The starting design is an antibody Fv that sits against glutathione peroxidase, its heavy chain mainly holding an arginine-bearing loop and its light chain covering a neighboring patch of helix, strand and loop. Both the complexes and the binding outcomes described here are computed predictions, not measurements.

Target: MNMSDTNEKPTLPDHLSGNPRSPHFVEECFNHRIGIRLNGKERTDVEEYCISEGWVKIPSPKALDRRGQPILITLKGTVEAFYI

Starting design: VH: EVQLVESGGGLVQPGGSLRLSCAASGFTLGNFGMNWVRQAPGKGLEWVGEIDDEDDVITTHYAESVKGRFTISRDDSKNSLYLQMNSLKTEDTAVYYCARLETPYPGYPNPSNQADPWGQGTTVTVSS VL: DIVMTQTPLSLSVTPGQPASISCKSSQSLNQMSWGAPLNWVLQKPGQSPQRLIYEASNRFSGVPDRFSGSGSGTDFTLKISRVEAEDVGVYYCMQNFKGYTFGQGTKLEIK

Computed backbone of the complex, before any changes:
């Protein structure tokens, strides 16, 4: 069984994606639960964030792609990322 | 009504080839990621592969057990999905399902994600 | 590849009693949002598979509320609060984080 026994929490990067195919995916961060706040309000729908550029990506509440799935939209603001 | 119907299964010798078809109705197949899943007799489900369209680039991915031998394609004019199986082995004996395995986003109601179509399956037997 | 390991592989339950099925993944399935790319699939005797649960805990339309899913990271559970005769079949967990991988299946029977 190849499991990490260190239980270390790596520093959350400036830019992180939850998509494993993204160049911004960092597997070790996802050994833990991650929380995101935008403008001080916790969100549970964030798919990607960048702290220095001040944005998150979330599924659109109403815009759909041709599959009927939400398109990702960008919300600007102050981003905080933390481990839960 | 959203439906998937597989066809093309049969008996084939090891080393042979077979082409499976999956006809879709009630939706435009080319707008979705589509999957093949198989089930050997008395065994569990095994994912075979997928075909998807990412920004007008068609991509395919395969389980390691079939990579290099199986090819997924689609024909949008026929609204159909295909699985070309080459160099068949006895362990490829299974019922083959096509499926649209799209996953809804939690907390975002979307009427289009209420369908989860699987075909009835088509049987492939690889035996000498 | 992400390996999914189910326990038990077979379960015999008196009608009206609860059932619980465990699924463990070889790597974390955590996402940034709540939930995880973990599905539960039921194959009733003689039928094609059907998904019951997506994103660890969300029921598909028409799935009775006696089915509930939970878990995060590498550990996931499907619970049936009161088993009915129509619940017989084989239950699979399936990850859709990187490709798709099914667990071995858990056969549920009525005793």

Binder residues carry H: for the heavy chain or L: for the light chain, and residues without a prefix belong to the target. Numbering runs sequentially along each chain, not by an antibody scheme.

In the heavy chain, H:Asp52 and H:Glu102 form salt bridges with Arg67, H:Asp53 with Arg66, and H:Glu50 with Arg21, while tyrosines from CDR-H3 lie against Pro59 and its surroundings. In the light chain, CDR-L1 reaches Phe30 and the strand around Glu47, and CDR-L3 rests on Pro20.

## Trial 1: L:S33Y

This mutation puts a tyrosine in place of L:Ser33, a small CDR-L1 residue that sits against Asp45. It is expected to reduce affinity. The variant cannot be placed reliably on the target, so its contacts are unknown, but the ring may be too bulky for this spot. The starting design remains the current lead.

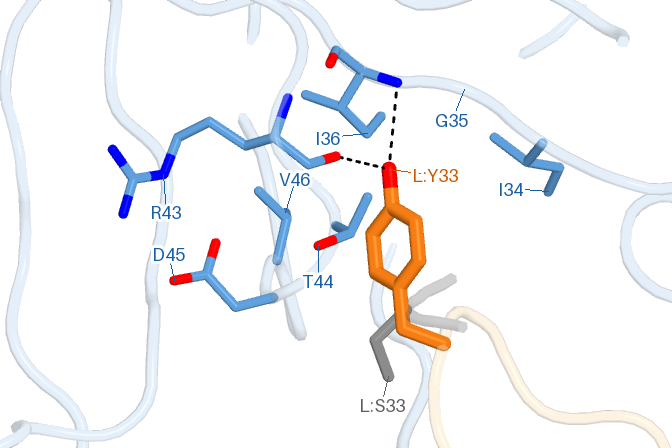
L:S33Y is shown near Thr44, Asp45 and Val46, with the old side chain gray, the new one orange and target residues blue. These views use one predicted model apiece and draw its polar contacts as dashes; the description keeps to bonds found in a majority of the models.

## Trial 2: H:E102N

H:Glu102 in CDR-H3 pairs with Arg67 and hydrogen bonds to Gln69. With asparagine here, the design is predicted to bind more weakly, and glutamate stays. No dependable pose emerges, but a shorter, uncharged side chain would plausibly struggle to engage either partner.

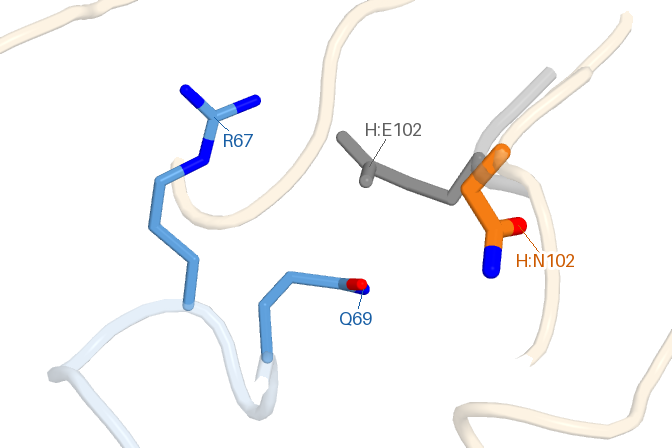
H:E102N is shown with Arg67 and Gln69.

## Trial 3: L:S28Y/L:K98H

L:Ser28 in CDR-L1 hydrogen bonds to the Phe30 backbone and touches Asn31, while L:Lys98 in CDR-L3 leans on Pro20. Replacing both leaves predicted affinity about the same, and neither mutation is kept.

L:Tyr28 still meets Asn31 and L:His98 still meets Pro20, but the serine's hydrogen bond disappears, as does the packing of L:Asn30 against Phe30. The new rings may make up for those losses, though their separate effects are unknown.

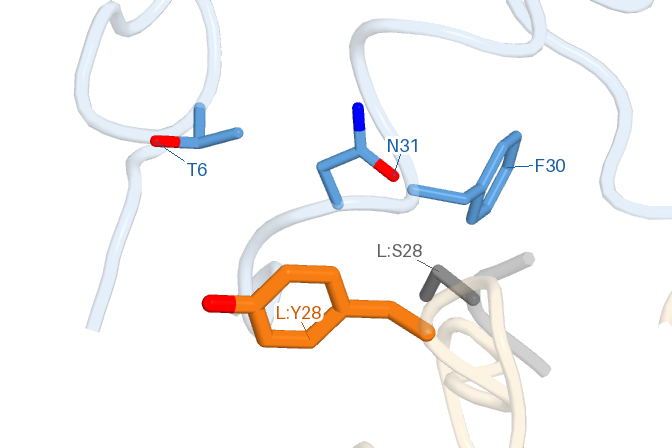
L:S28Y is shown with Thr6, Phe30 and Asn31.

## Trial 4: H:Y105F

This mutation removes only the hydroxyl of H:Tyr105, whose side chain extends from CDR-H3 among Glu47, Pro59, Gln69 and Pro70. The predicted effect is negative, so tyrosine is retained. The variant's pose is uncertain, but the result suggests a polar role for the hydroxyl, with Glu47 a likely partner.

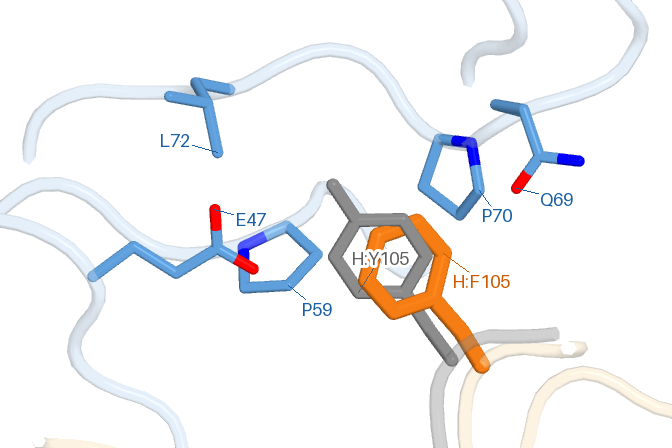
H:Y105F is shown among Glu47, Pro59, Gln69 and Pro70.

## Trial 5: L:N30G

Glycine replaces L:Asn30, a CDR-L1 residue that rests against Phe30 and hydrogen bonds to the backbone of Phe30 and His32. The variant is predicted to bind more weakly and is set aside. Its placement is unresolved, but removing the side chain probably sacrifices contact with Phe30 and may loosen the loop.

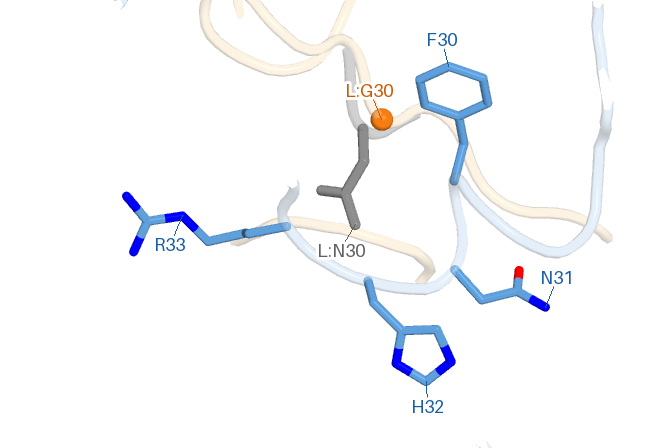
L:N30G is shown beside Phe30, Asn31, His32 and Arg33.

## Trial 6: L:M32W

L:Met32 reaches from CDR-L1 into a pocket whose lining includes Leu16, Phe30, Ile36, Val46 and Tyr49. Changing it to tryptophan is expected to reduce affinity, and methionine stays. Modeling gives no trustworthy pose. A flexible methionine can follow the shape of an enclosed space, whereas a broad, rigid indole probably cannot fit.

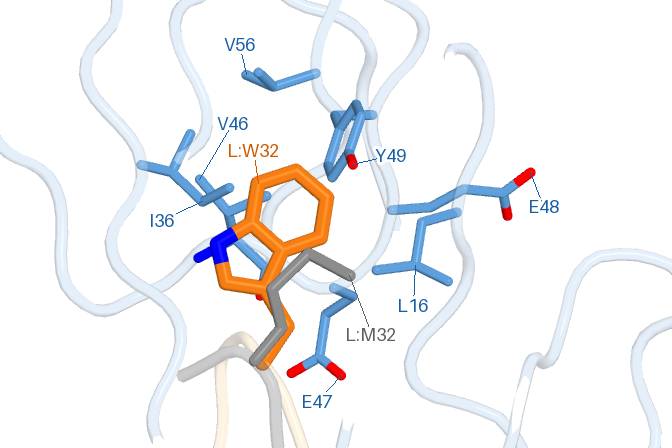
L:M32W is laid onto the earlier design's pose, among residues including Leu16, Ile36, Val46 and Tyr49.

## Trial 7: L:W34R

Arginine replaces L:Trp34, a CDR-L1 residue that only grazes Thr44. The predicted effect is strongly positive, and this variant becomes the current lead.

L:Arg34 lies against Glu47. Elsewhere, H:Tyr108 gains contact with Leu64 but loses its hydrogen bond to the Pro59 backbone, and L:Met32 loses touch with Ile36. The likely benefit is that a positive side chain suits this acidic stretch much better than a bulky ring with little to hold.

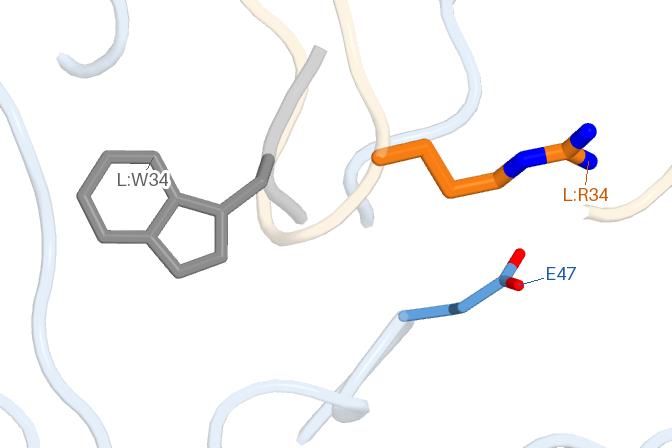
L:W34R is shown beside Glu47, with the old binder laid onto the new pose.

## Trial 8: H:N113L/L:F97M

H:Asn113 in CDR-H3 has no lasting contact with the target, while L:Phe97 in CDR-L3 lies against Pro20 and Phe25. The double mutant is predicted to bind more tightly, and both mutations pass into the current lead.

H:Leu113 brushes Arg67 and Gln69, and L:Met97 keeps the Pro20 contact. H:Glu102 regains its hydrogen bond to Gln69, while H:Tyr108 leaves Leu64. A better seating of CDR-H3 could explain the gain, but neither mutation can be credited alone.

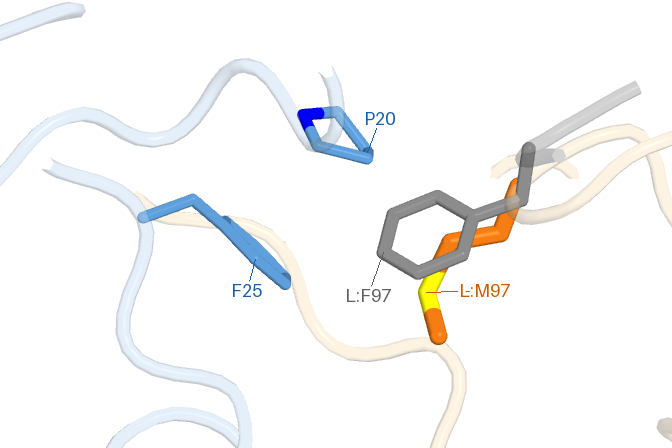
L:F97M is shown with Pro20 and Phe25.

## Trial 9: L:M97L

L:Met97, which rests on Pro20, becomes leucine. Predicted affinity is essentially unchanged, so the current lead keeps methionine. Leucine also covers Pro20, with added packing between H:Asp53 and Arg66 and between H:Leu113 and Gln69. Either aliphatic side chain seems adequate against the proline ring.

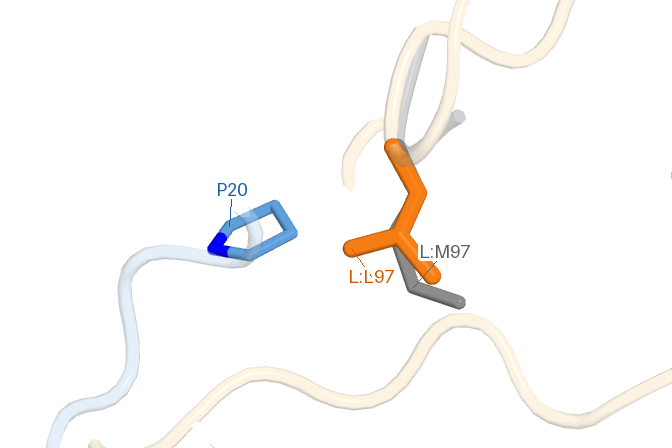
L:M97L is shown next to Pro20.

## Trial 10: L:N30W/L:Q31S

In the current lead, L:Asn30 sits against Phe30, and its neighbor L:Gln31 skims Gly18, Pro20 and Phe30. The predicted effect of mutating both is neutral, and the pair is not carried forward.

L:Trp30 spreads along Phe30 through Arg33 and forms a backbone-to-backbone hydrogen bond with Phe30, which L:Ser31 hardly reaches. The heavy chain gains contacts with Arg66 and Arg21, but H:Tyr108 leaves Pro59 and L:Ser28 loses its bond to Phe30. These gains and losses may cancel.

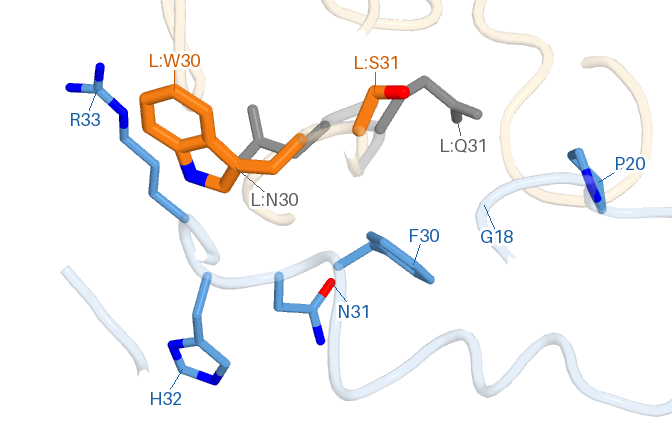
L:N30W/L:Q31S is shown with Gly18, Pro20 and Phe30 through Arg33.

## Trial 11: H:G33S/H:E50M

H:Gly33 in CDR-H1 lightly touches Arg67, and H:Glu50 in CDR-H2 forms a salt bridge with Arg21. Together, their replacements are expected to leave affinity much as it is, so the current lead stands.

H:Ser33 remains marginal and H:Met50 finds no stable partner. The salt bridge from H:Glu102 to Arg67 also goes, while H:Leu113 settles against Gln69. The contacts do not readily explain why losing these charge pairs is tolerated.

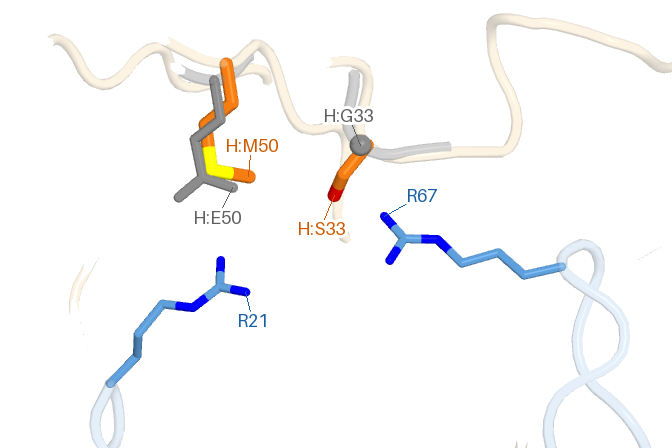
H:G33S/H:E50M is shown with Arg21 and Arg67.

## Trial 12: H:N31E

H:Asn31 in CDR-H1 lies along Arg66 and hydrogen bonds through its backbone to Arg67. With glutamate, the design is predicted to bind about as tightly, and asparagine stays. H:Glu31 preserves both contacts and adds a salt bridge to Arg66. The cost of stripping water from the charges may offset their attraction.

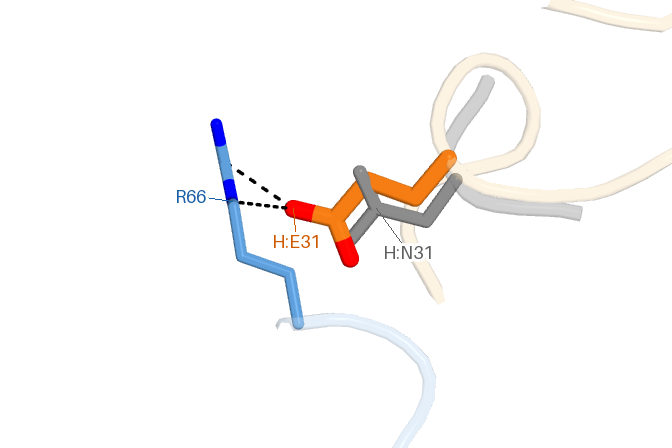
H:N31E is shown beside Arg66.

## Trial 13: H:E50A/L:N30D

Alanine replaces H:Glu50, the partner of Arg21, and aspartate replaces L:Asn30, which contacts Phe30. The combination is expected to reduce affinity and is dropped.

H:Ala50 makes no consistent contact, and L:Asp30 only grazes Phe30 and Arg33. H:Tyr105 loses a backbone hydrogen bond to Gln69 and H:Tyr108 leaves Ser60, although H:Leu113 and L:Met32 gain some packing. Since trial 11 tolerates losing H:Glu50, poorer contact at Phe30 is a plausible cause, but neither mutation is tested alone.

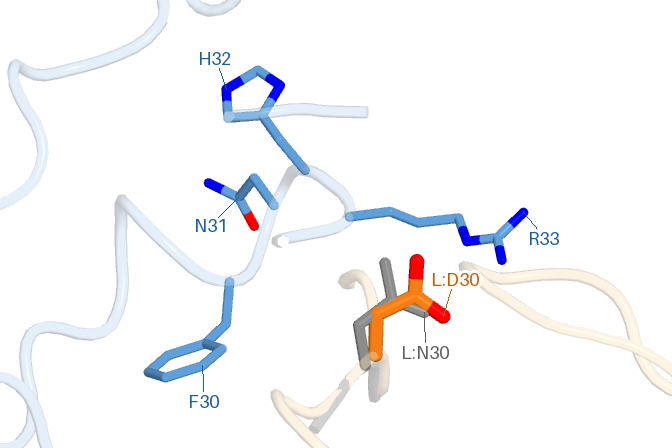
L:N30D is shown with Phe30, Asn31, His32 and Arg33.

## Trial 14: L:P37W

Tryptophan takes the place of L:Pro37, a CDR-L1 residue with no regular contact on the target. The predicted effect is positive, making this variant the current lead.

L:Trp37 reaches Pro20, L:Arg34 shifts from packing against Glu47 to a salt bridge with it, and H:Leu113 rests on Gln69. Aromatic rings pair well with proline, so the gain probably reflects this new contact, perhaps helped by the adjustments elsewhere.

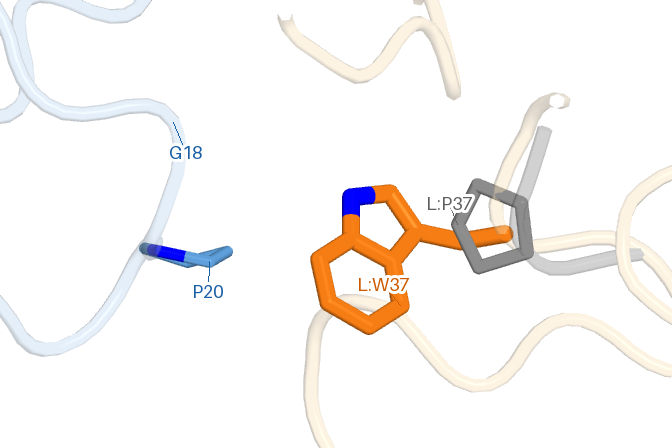
L:P37W is shown with Gly18 and Pro20.

## Trial 15: H:N31D

H:Asn31 now hydrogen bonds to Arg66 as well as lying against it, and keeps its backbone bond to Arg67. Aspartate brings no appreciable change in predicted affinity and is not adopted. It trades the Arg66 hydrogen bond for a salt bridge and retains the other contacts. As with glutamate, extra charge seems to add little, possibly because H:Asp53 already pairs with Arg66.

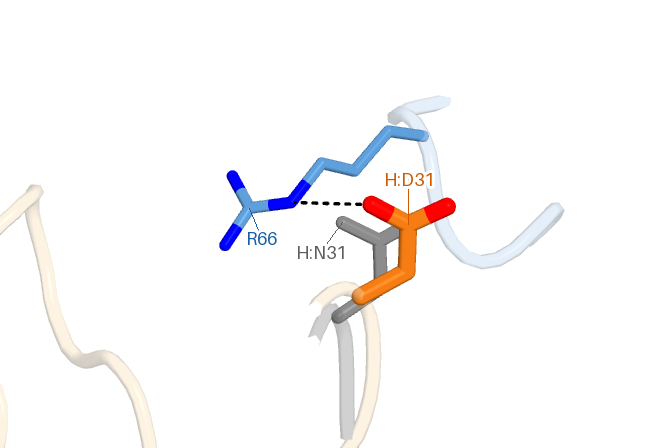
H:N31D is shown next to Arg66.

## The best design and what the target favors

The highest-ranked design carries H:N113L/L:W34R/L:P37W/L:F97M. It is predicted to bind far more tightly than the starting design, and its interface is modeled with confidence.

Final design: VH: EVQLVESGGGLVQPGGSLRLSCAASGFTLGNFGMNWVRQAPGKGLEWVGEIDDEDDVITTHYAESVKGRFTISRDDSKNSLYLQMNSLKTEDTAVYYCARLETPYPGYPNPSLQADPWGQGTTVTVSS VL: DIVMTQTPLSLSVTPGQPASISCKSSQSLNQMSRGAWLNWVLQKPGQSPQRLIYEASNRFSGVPDRFSGSGSGTDFTLKISRVEAEDVGVYYCMQNMKGYTFGQGTKLEIK

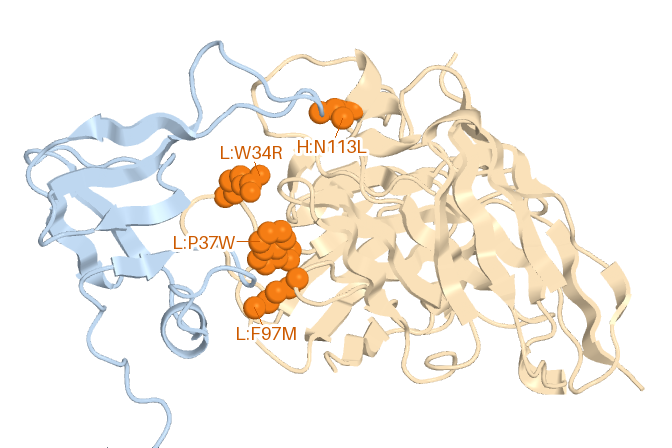
The whole final complex is shown with the target pale blue, the binder pale orange and side chains that differ from the start as orange spheres.

In the heavy chain, the predictions favor acidic residues facing Arg66 and Arg67, as supplied by H:Asp52, H:Asp53 and H:Glu102, together with tyrosines over Pro59 and Pro70. H:Tyr105 does better with its hydroxyl, which bonds to Glu47 in the final model. Another acid in place of H:Asn31 offers no predicted gain.

In the light chain, they favor a positive L:Arg34 facing Glu47, an aromatic L:Trp37 on Pro20, a flexible L:Met32 in the pocket, and a side chain such as L:Asn30 that maintains contact with Phe30. The nonpolar H:Leu113 and L:Met97 are favored as a pair, resting on Gln69 and Phe25 respectively in the final model, and leucine serves about as well as that methionine.

The predictions argue against tryptophan at L:Met32, tyrosine at L:Ser33, glycine at L:Asn30, asparagine at H:Glu102 and the H:E50A/L:N30D pair. Overall, they favor preserving the snug contacts and giving underused positions a side chain that matches the target surface nearby.